Q: What surface does this minibinder cover on its target, a bacterioferritin-associated ferredoxin from Planctomycetota?

The target sequence is: MDDDQPVCLCFRVSKRKVIQFIKMRRPQAVSQLAECFGAGTGCGWCRPYLQRLYEANQPESVDLPDLQQYSQQREAYRKERDPSGEG

The starting binder is: HRVVSPAEFRAMMRRLMEVLKPGDPEWFLPSYPGYSVVRIRLAYDYEERRYVVEFTLRRGSRVRVLMFPVKRYQLRDVLRVVREYGDVEVDLQ

This is the structural model for those sequences.
């Protein structure tokens, strides 16, 4: 995933924005990434990846899937967690 | 400036997330125990090129800022929700 691509697709928050927020604001928990334009507060797909960025000593070196694969995996995740929302 | 109590903050976030639809306040709310809201601002963010609703939170000497993107068609409903709880600074162009 390129730095300018969205790690949070619900609010379209880029990987770069999240990394910059972690470095500048020093969140005390991963869920405080919500302060970064609502990152992680939506469907929840990005939360494991936000956790990886939050925990890393060098967040810019964290390997995230490319955007196409990421979007496809998110669609599958949403269907499994909300089967009523298949329409 | 009216201060929004911690209980009112939680209630406001639950209602705001219903307006935003993809929101899930139960994931982040536990990270803000005892925080009050001291400022609510609805503005256009020129760097992000989109509207944001901004909440300045305070607990003693600790200050945090929550920001959520807001679609243009959601502005009226977001304002309606947040104005029930406190004064809102509106900075739309």
């Amino acid at each position: 995933m390129d730095d300018d691509q969205p790690v949070c697709l619900c609010f379209r928050v880029s990987k770069r924005k999240v990394i910059q927020f972690i470095k500048m604001r020093r969140p005390q928990a991963v869920s405080q990434l919500a302060e970064c334009f609502g990152a992680g507060t939506g469907c929840g797909w990005c939360r494991p990846y936000l956790q990886r960025l939050y925990e890393a000593n060098q967040p810019e070196s964290v390997d995230l899937p490319d955007l196409q694969q990421y979007s496809q995996q998110r669609e599958a995740y949403r269907k499994e967690r909300d089967p009523s929302g298949e329409g | 400036h009216r201060v929004v109590s911690p209980a009112e903050f939680r209630a406001m976030m639950r209602r705001l997330m219903e307006v935003l639809k993809p929101g899930d306040p139960e994931w982040f709310l536990p990270s803000y125990p005892g925080y009050s809201v001291v400022r609510i601002r609805l503005a256009y963010d020129y760097e992000e090129r989109r509207y944001v609703v901004e909440f300045t939170l305070r607990r003693g000497s600790r200050v945090r800022v929550l920001m959520f993107p807001v679609k243009r068609y959601q502005l009226r409903d977001v304002l309606r929700v947040v104005r029930e709880y406190g004064d809102v600074e509106v900075d739309l162009q």

A: It covers the target's loops around Phe11 and from Phe37 to Thr41, along with helical residues including Ser31, Ala34, Glu35 and Arg47. The structures are computed, and each mutation's effect is deduced from how a prediction rates the interface, with nothing measured. Every round mutates the parent sequence, meaning the best binder so far.

Q: What happens with L20V and Y32L?

A: The modelled interface deteriorates sharply. In the parent's loops, Leu20 rests on target Phe11, while Tyr32 lies against target Gln32 and hydrogen-bonds to Glu35. Leucine cannot make that bond, which may matter, but the variant has no reliable pose to inspect.

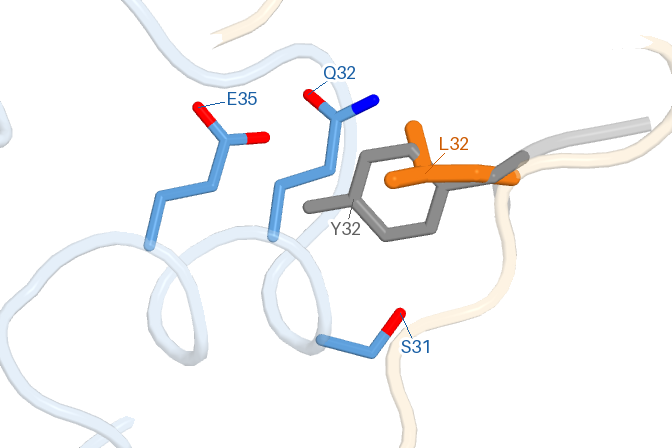
Y32L is overlaid on the parent pose near target Ser31, Gln32 and Glu35, with the old side chain gray, the new one orange and target residues blue. In every panel, a dashed line is a polar contact in that particular model; the description keeps to bonds found in a majority of the models.

Q: And D24N with E47R?

A: The pair is predicted to be neutral, so the parent stays. Binder Asp24 has a backbone hydrogen bond to target Thr41 and a salt bridge to target Arg47; uncharged Asn24 only grazes them. Binder Glu47's salt bridge to target Lys17 also goes. These loop contacts seem dispensable here.

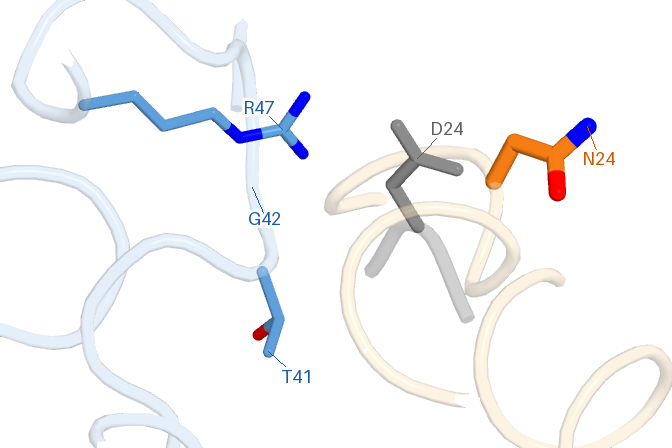
D24N is shown with target Thr41, Gly42 and Arg47.

Q: How do W27Y, R50W, L66T and M67V fare together?

A: Predicted affinity is far lower, with no dependable pose. The parent's helical Trp27 spreads across target Val30, Ser31, Gly40, Thr41 and Arg47. On its strands, Arg50 bonds to the backbone of target Phe11 and Arg12, Leu66 covers Ala34 and Glu35, and Met67 pairs backbones with Phe37 and Gly38. Too much changes to blame any one mutation.

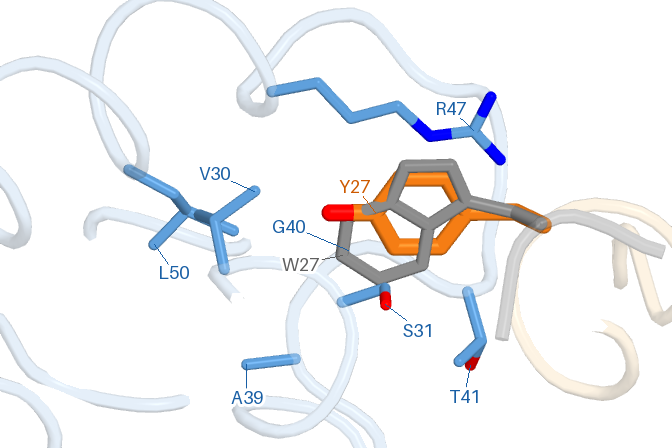
W27Y is shown with target Val30, Ser31, Gly40, Thr41 and Arg47.

Q: What about P22L and E48Y?

A: They are predicted to be strongly deleterious. Binder residue 22 shifts from target Cys10 to Phe11. Tyr48 still touches target Lys17 and Phe37 but cannot form Glu48's salt bridge. Binder Gly23 takes over Asp24's backbone bond to target Thr41, suggesting that the loop rearranges without its rigid proline.

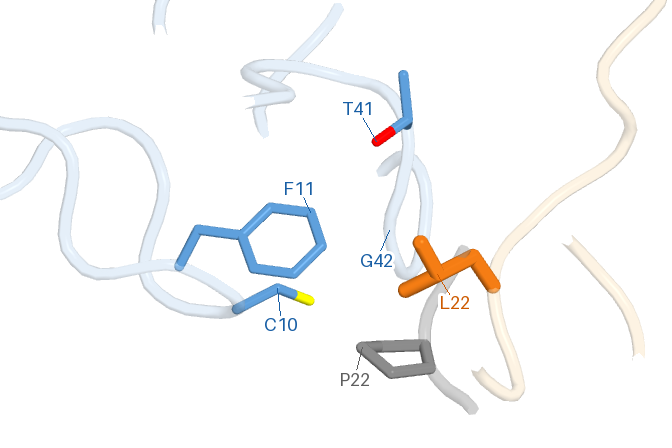
P22L is shown with target Cys10, Phe11, Thr41 and Gly42.

Q: Suppose E48Y comes with G23R, W27F and L66P?

A: The modelled interface deteriorates greatly, and the binder shifts position. Arg23 merely brushes target Gly42, while the smaller Phe27 loses tryptophan's contacts with target Val30 and Thr41. Pro66 retains only target Ala34, and proline, lacking a backbone NH, generally suits strands poorly.

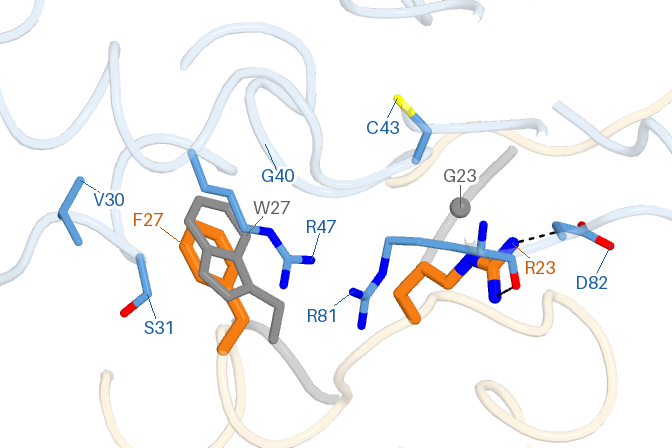
W27F and G23R are shown with target Val30, Ser31, Gly40, Cys43 and Arg47.

Q: What do G23F, S31D and M67R do?

A: Predicted affinity is higher, and this becomes the parent sequence. Where Gly23 hardly reached the target, Phe23 lays a ring against its Phe11 and Thr41. Binder Asp31 preserves the hydrogen bond to target Ser31, and Arg67 keeps the Phe37 packing and Gly38 backbone bond. The added ring is a plausible cause, though its effect is not isolated.

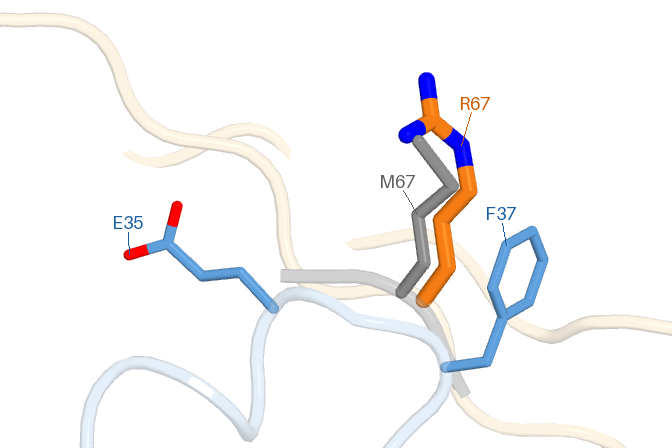
M67R is shown with target Glu35 and Phe37.

Q: How about F23Y, Y32V and P69A?

A: Predicted affinity falls steeply, and the pose is uncertain. Tyrosine adds a hydroxyl to the ring that meets target Phe11 and Thr41, valine removes the hydroxyl that can bond to Glu35, and alanine replaces a proline nestled against Phe11 and Phe37. Any of these could contribute.

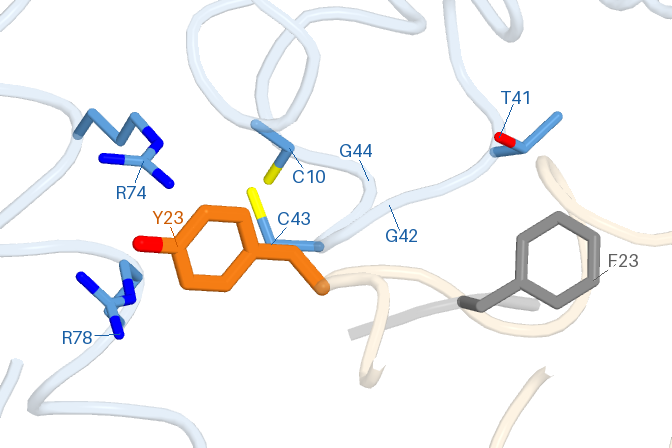
F23Y is overlaid on the parent pose near target Cys10, Thr41, Gly42 and Cys43.

Q: What comes of F28M, Y32F and R67Q?

A: The combination is predicted to be highly deleterious. Binder Met28 keeps target Ala34 and Thr41 but loses Ser31. Phe32 still touches target Glu35, without tyrosine's hydrogen bond or its Gln32 contact. Gln67 preserves arginine's contacts, so suspicion falls more on the aromatic positions.

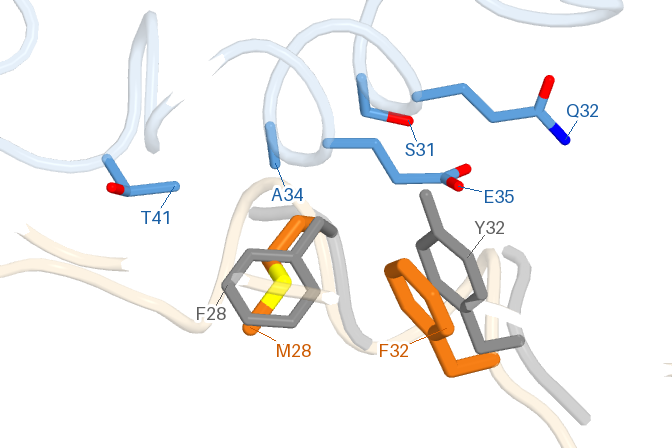
F28M and Y32F are shown with target Ser31, Gln32, Ala34, Glu35 and Thr41.

Q: And D24E with E47R?

A: Predicted affinity is lower. Binder Glu24 keeps aspartate's bonds to target Thr41 and Arg47, and binder residue 47 gives up only a faint touch on target Lys17. The contacts do not explain the decline.

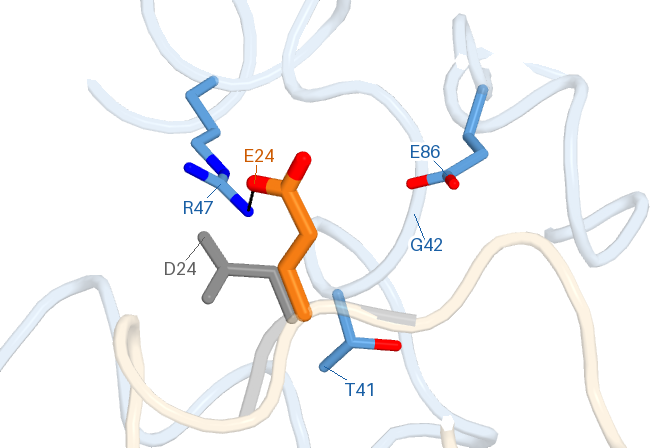
D24E is shown with target Thr41, Gly42 and Arg47.

Q: What is the effect of F28A and L66M?

A: The modelled interface deteriorates severely. Binder Ala28 cannot fill the space that Phe28 occupies against target Ser31, Ala34 and Thr41, and Met66 keeps Glu35 but loses Ala34. The pose shifts, and binder Phe23 and Asp24 lose their hold on target Thr41. Phe28 may help seat the whole binder.

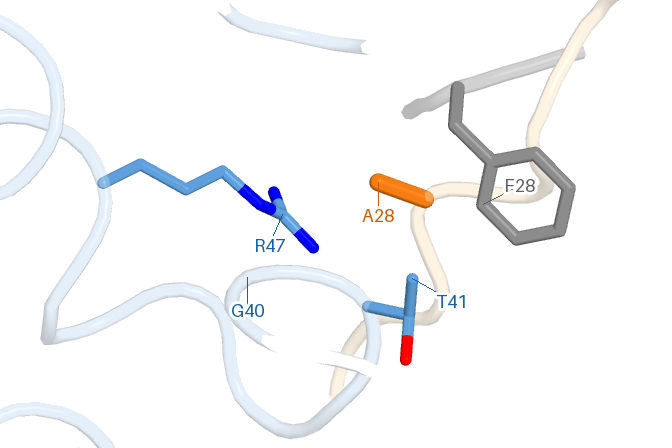
F28A is shown near target Gly40, Thr41 and Arg47, with the parent overlaid on the variant's pose.

Q: What about larger rings, with D31F and L66Y?

A: Predicted affinity is much lower, and no trustworthy pose emerges. Phenylalanine cannot reproduce binder Asp31's side-chain hydrogen bonding at target Ser31, and tyrosine may be too bulky for Leu66's place against target Ala34 and Glu35.

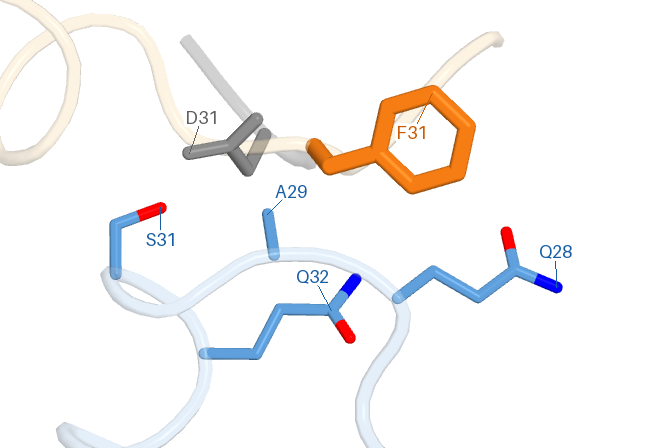
D31F is shown with target Gln28, Ala29, Ser31 and Gln32.

Q: And if L66Y is paired with D45T?

A: This too is predicted to be strongly deleterious, again without a reliable pose. Binder Asp45, on a strand, only skims target Phe37. That makes the shared L66Y the likelier cause, although Asp45 could matter to the binder's own fold.

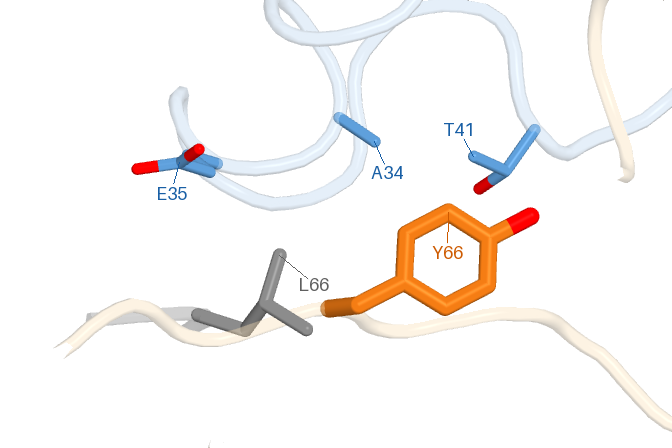
L66Y is shown with target Ala34, Glu35 and Thr41.

Q: How do P22N, F23G and R67A fare?

A: The modelled interface deteriorates. Asn22 leaves proline's place against target Gly42 and Cys43 to bond with Cys10's backbone. Gly23 gives up the ring's packing on target Phe11 and Thr41. Ala67 makes backbone bonds but no longer packs against target Phe37. The lost side-chain coverage probably outweighs the new hydrogen bonding.

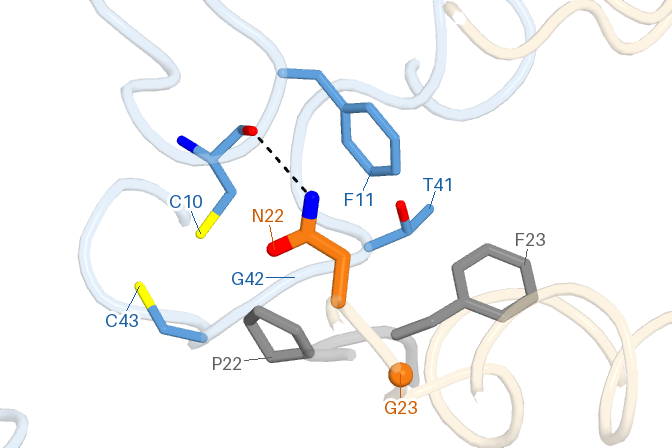
P22N and F23G are shown with target Cys10, Phe11, Thr41, Gly42 and Cys43.

Q: What happens with P22E and V81I?

A: They are predicted to be beneficial, and both enter the parent sequence. Binder Glu22 trades proline's packing for salt bridges to Arg78 and Arg81 on a target helix. Binder residue 81, also helical, makes no lasting contact as valine or isoleucine, so charge pairing is the likelier explanation.

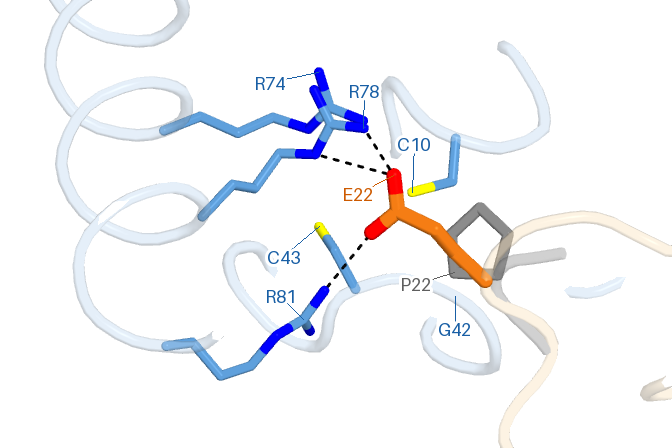
P22E is shown with target Gly42, Cys43, Arg78 and Arg81.

Q: What of D24E, E48D and L66V?

A: Predicted affinity drops a long way. Binder Glu24 adds a salt bridge to target Arg81, but Glu22 loses its own. The shorter Asp48 still pairs with target Lys17 but no longer packs there or on Phe37, and Val66 loses target Ala34. Keeping the charges is apparently not enough when packing thins.

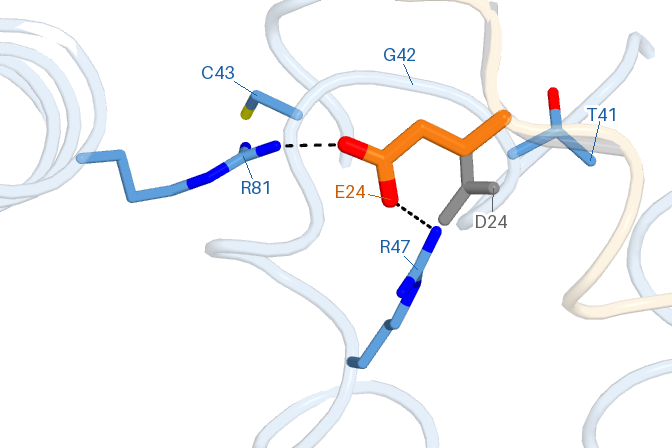
D24E is shown with target Thr41, Arg47 and Arg81.

Q: How do R50K and R64E compare with the parent?

A: Their predicted affinity is lower. Binder Lys50 retains the bonds to the backbone of target Phe11 and Arg12. On a binder strand, Arg64 bonds to target Gln32 and pairs with Glu35; Glu64 finds target Arg25 instead but puts a negative charge beside Glu35. That repulsion plausibly costs more than the new pairing gives.

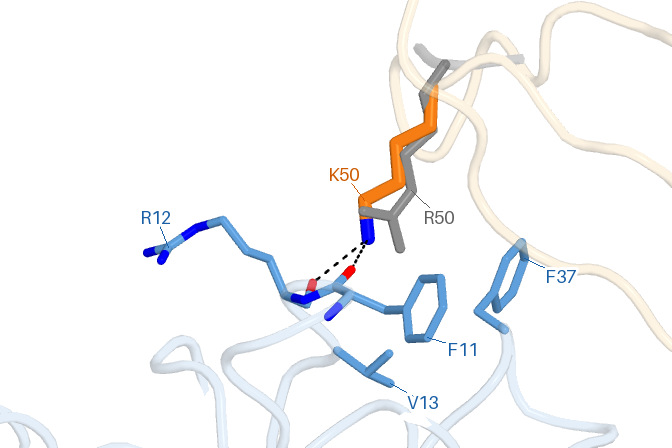
R50K is shown with target Phe11, Arg12, Val13 and Phe37.

Q: What do V4I, M17K, L20Y and Q74E bring?

A: The modelled interface improves, and all are carried forward. Leu20 has no steady contact in this parent, whereas Tyr20 reaches target Phe11. Binder Phe23 also settles against Phe11, and Glu22 against target Cys43. The other mutated residues make no persistent target contact, so aromatic packing is the visible explanation, though indirect effects remain possible.

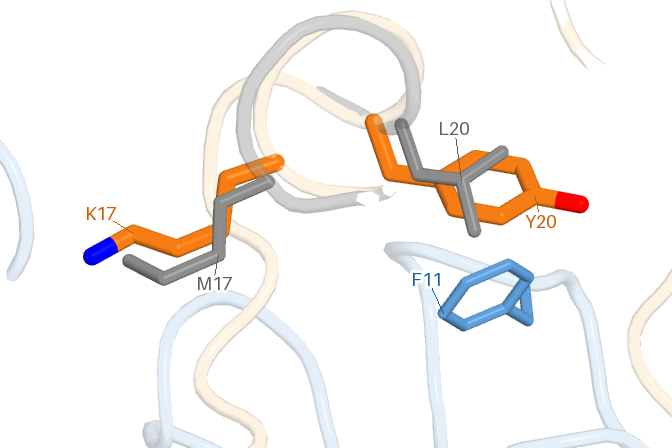
L20Y and M17K are shown with target Phe11.

Q: And E22K with L66M?

A: The pair is predicted to be deleterious. Binder Lys22 swaps the salt bridges to target Arg78 and Arg81 for one to Asp82. Met66 keeps leucine's contacts, but binder Phe23 loses target Phe11, and Arg64 its bond to target Gln32. The result fits a preference for an acid beside those target arginines.

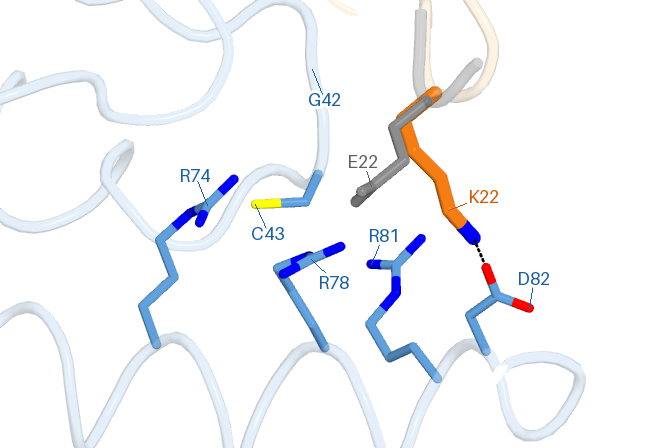
E22K is shown with target Arg78, Arg81 and Asp82.

Q: Which design is best overall?

A: It is the one carrying V4I, M17K, L20Y, P22E, G23F, S31D, M67R, Q74E and V81I. Its predicted affinity is far higher than the starting binder's, and its interface is modelled with confidence.

Its sequence is: HRVISPAEFRAMMRRLKEVYKEFDPEWFLPDYPGYSVVRIRLAYDYEERRYVVEFTLRRGSRVRVLRFPVKRYELRDVLRIVREYGDVEVDLQ

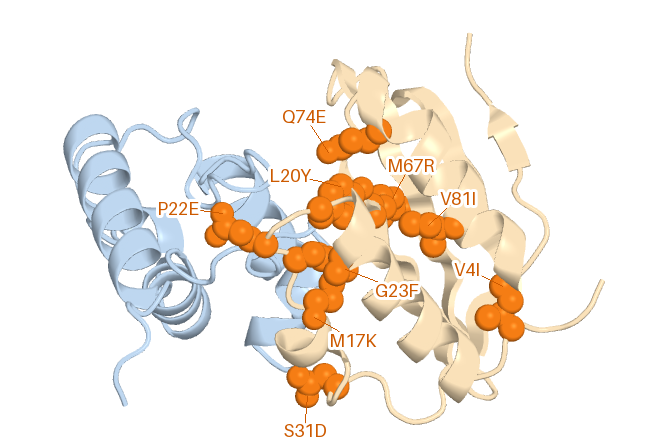
The final complex is shown with the target pale blue, the binder pale orange and side chains that differ from the start as orange spheres.

Q: What does this target want from a binder?

A: The predictions favor aromatic coverage: binder Tyr20 and Phe23 against target Phe11, and Trp27 and Phe28 across the surface between target Ser31 and Thr41. They also favor leucine at binder position 66, over target Ala34 and Glu35, and a residue at 67 that packs on target Phe37 while pairing backbones with it or Gly38. Binder Val52 and Pro69 complete the cover of Phe37.

Around that core, the favored polar partners are binder Glu22 for target Arg78 and Arg81, Tyr32 and Arg64 for target Glu35, Glu48 for target Lys17, and a hydrogen-bonding residue at 31 for target Ser31. The salt bridges from binder positions 24 and 47 look less important.

Since mutations always come in groups, these preferences are inferences. The predictions argue against shrinking binder Trp27 or Phe28, removing Tyr32's hydroxyl, replacing Leu66, or reversing the charge at binder positions 22 or 64.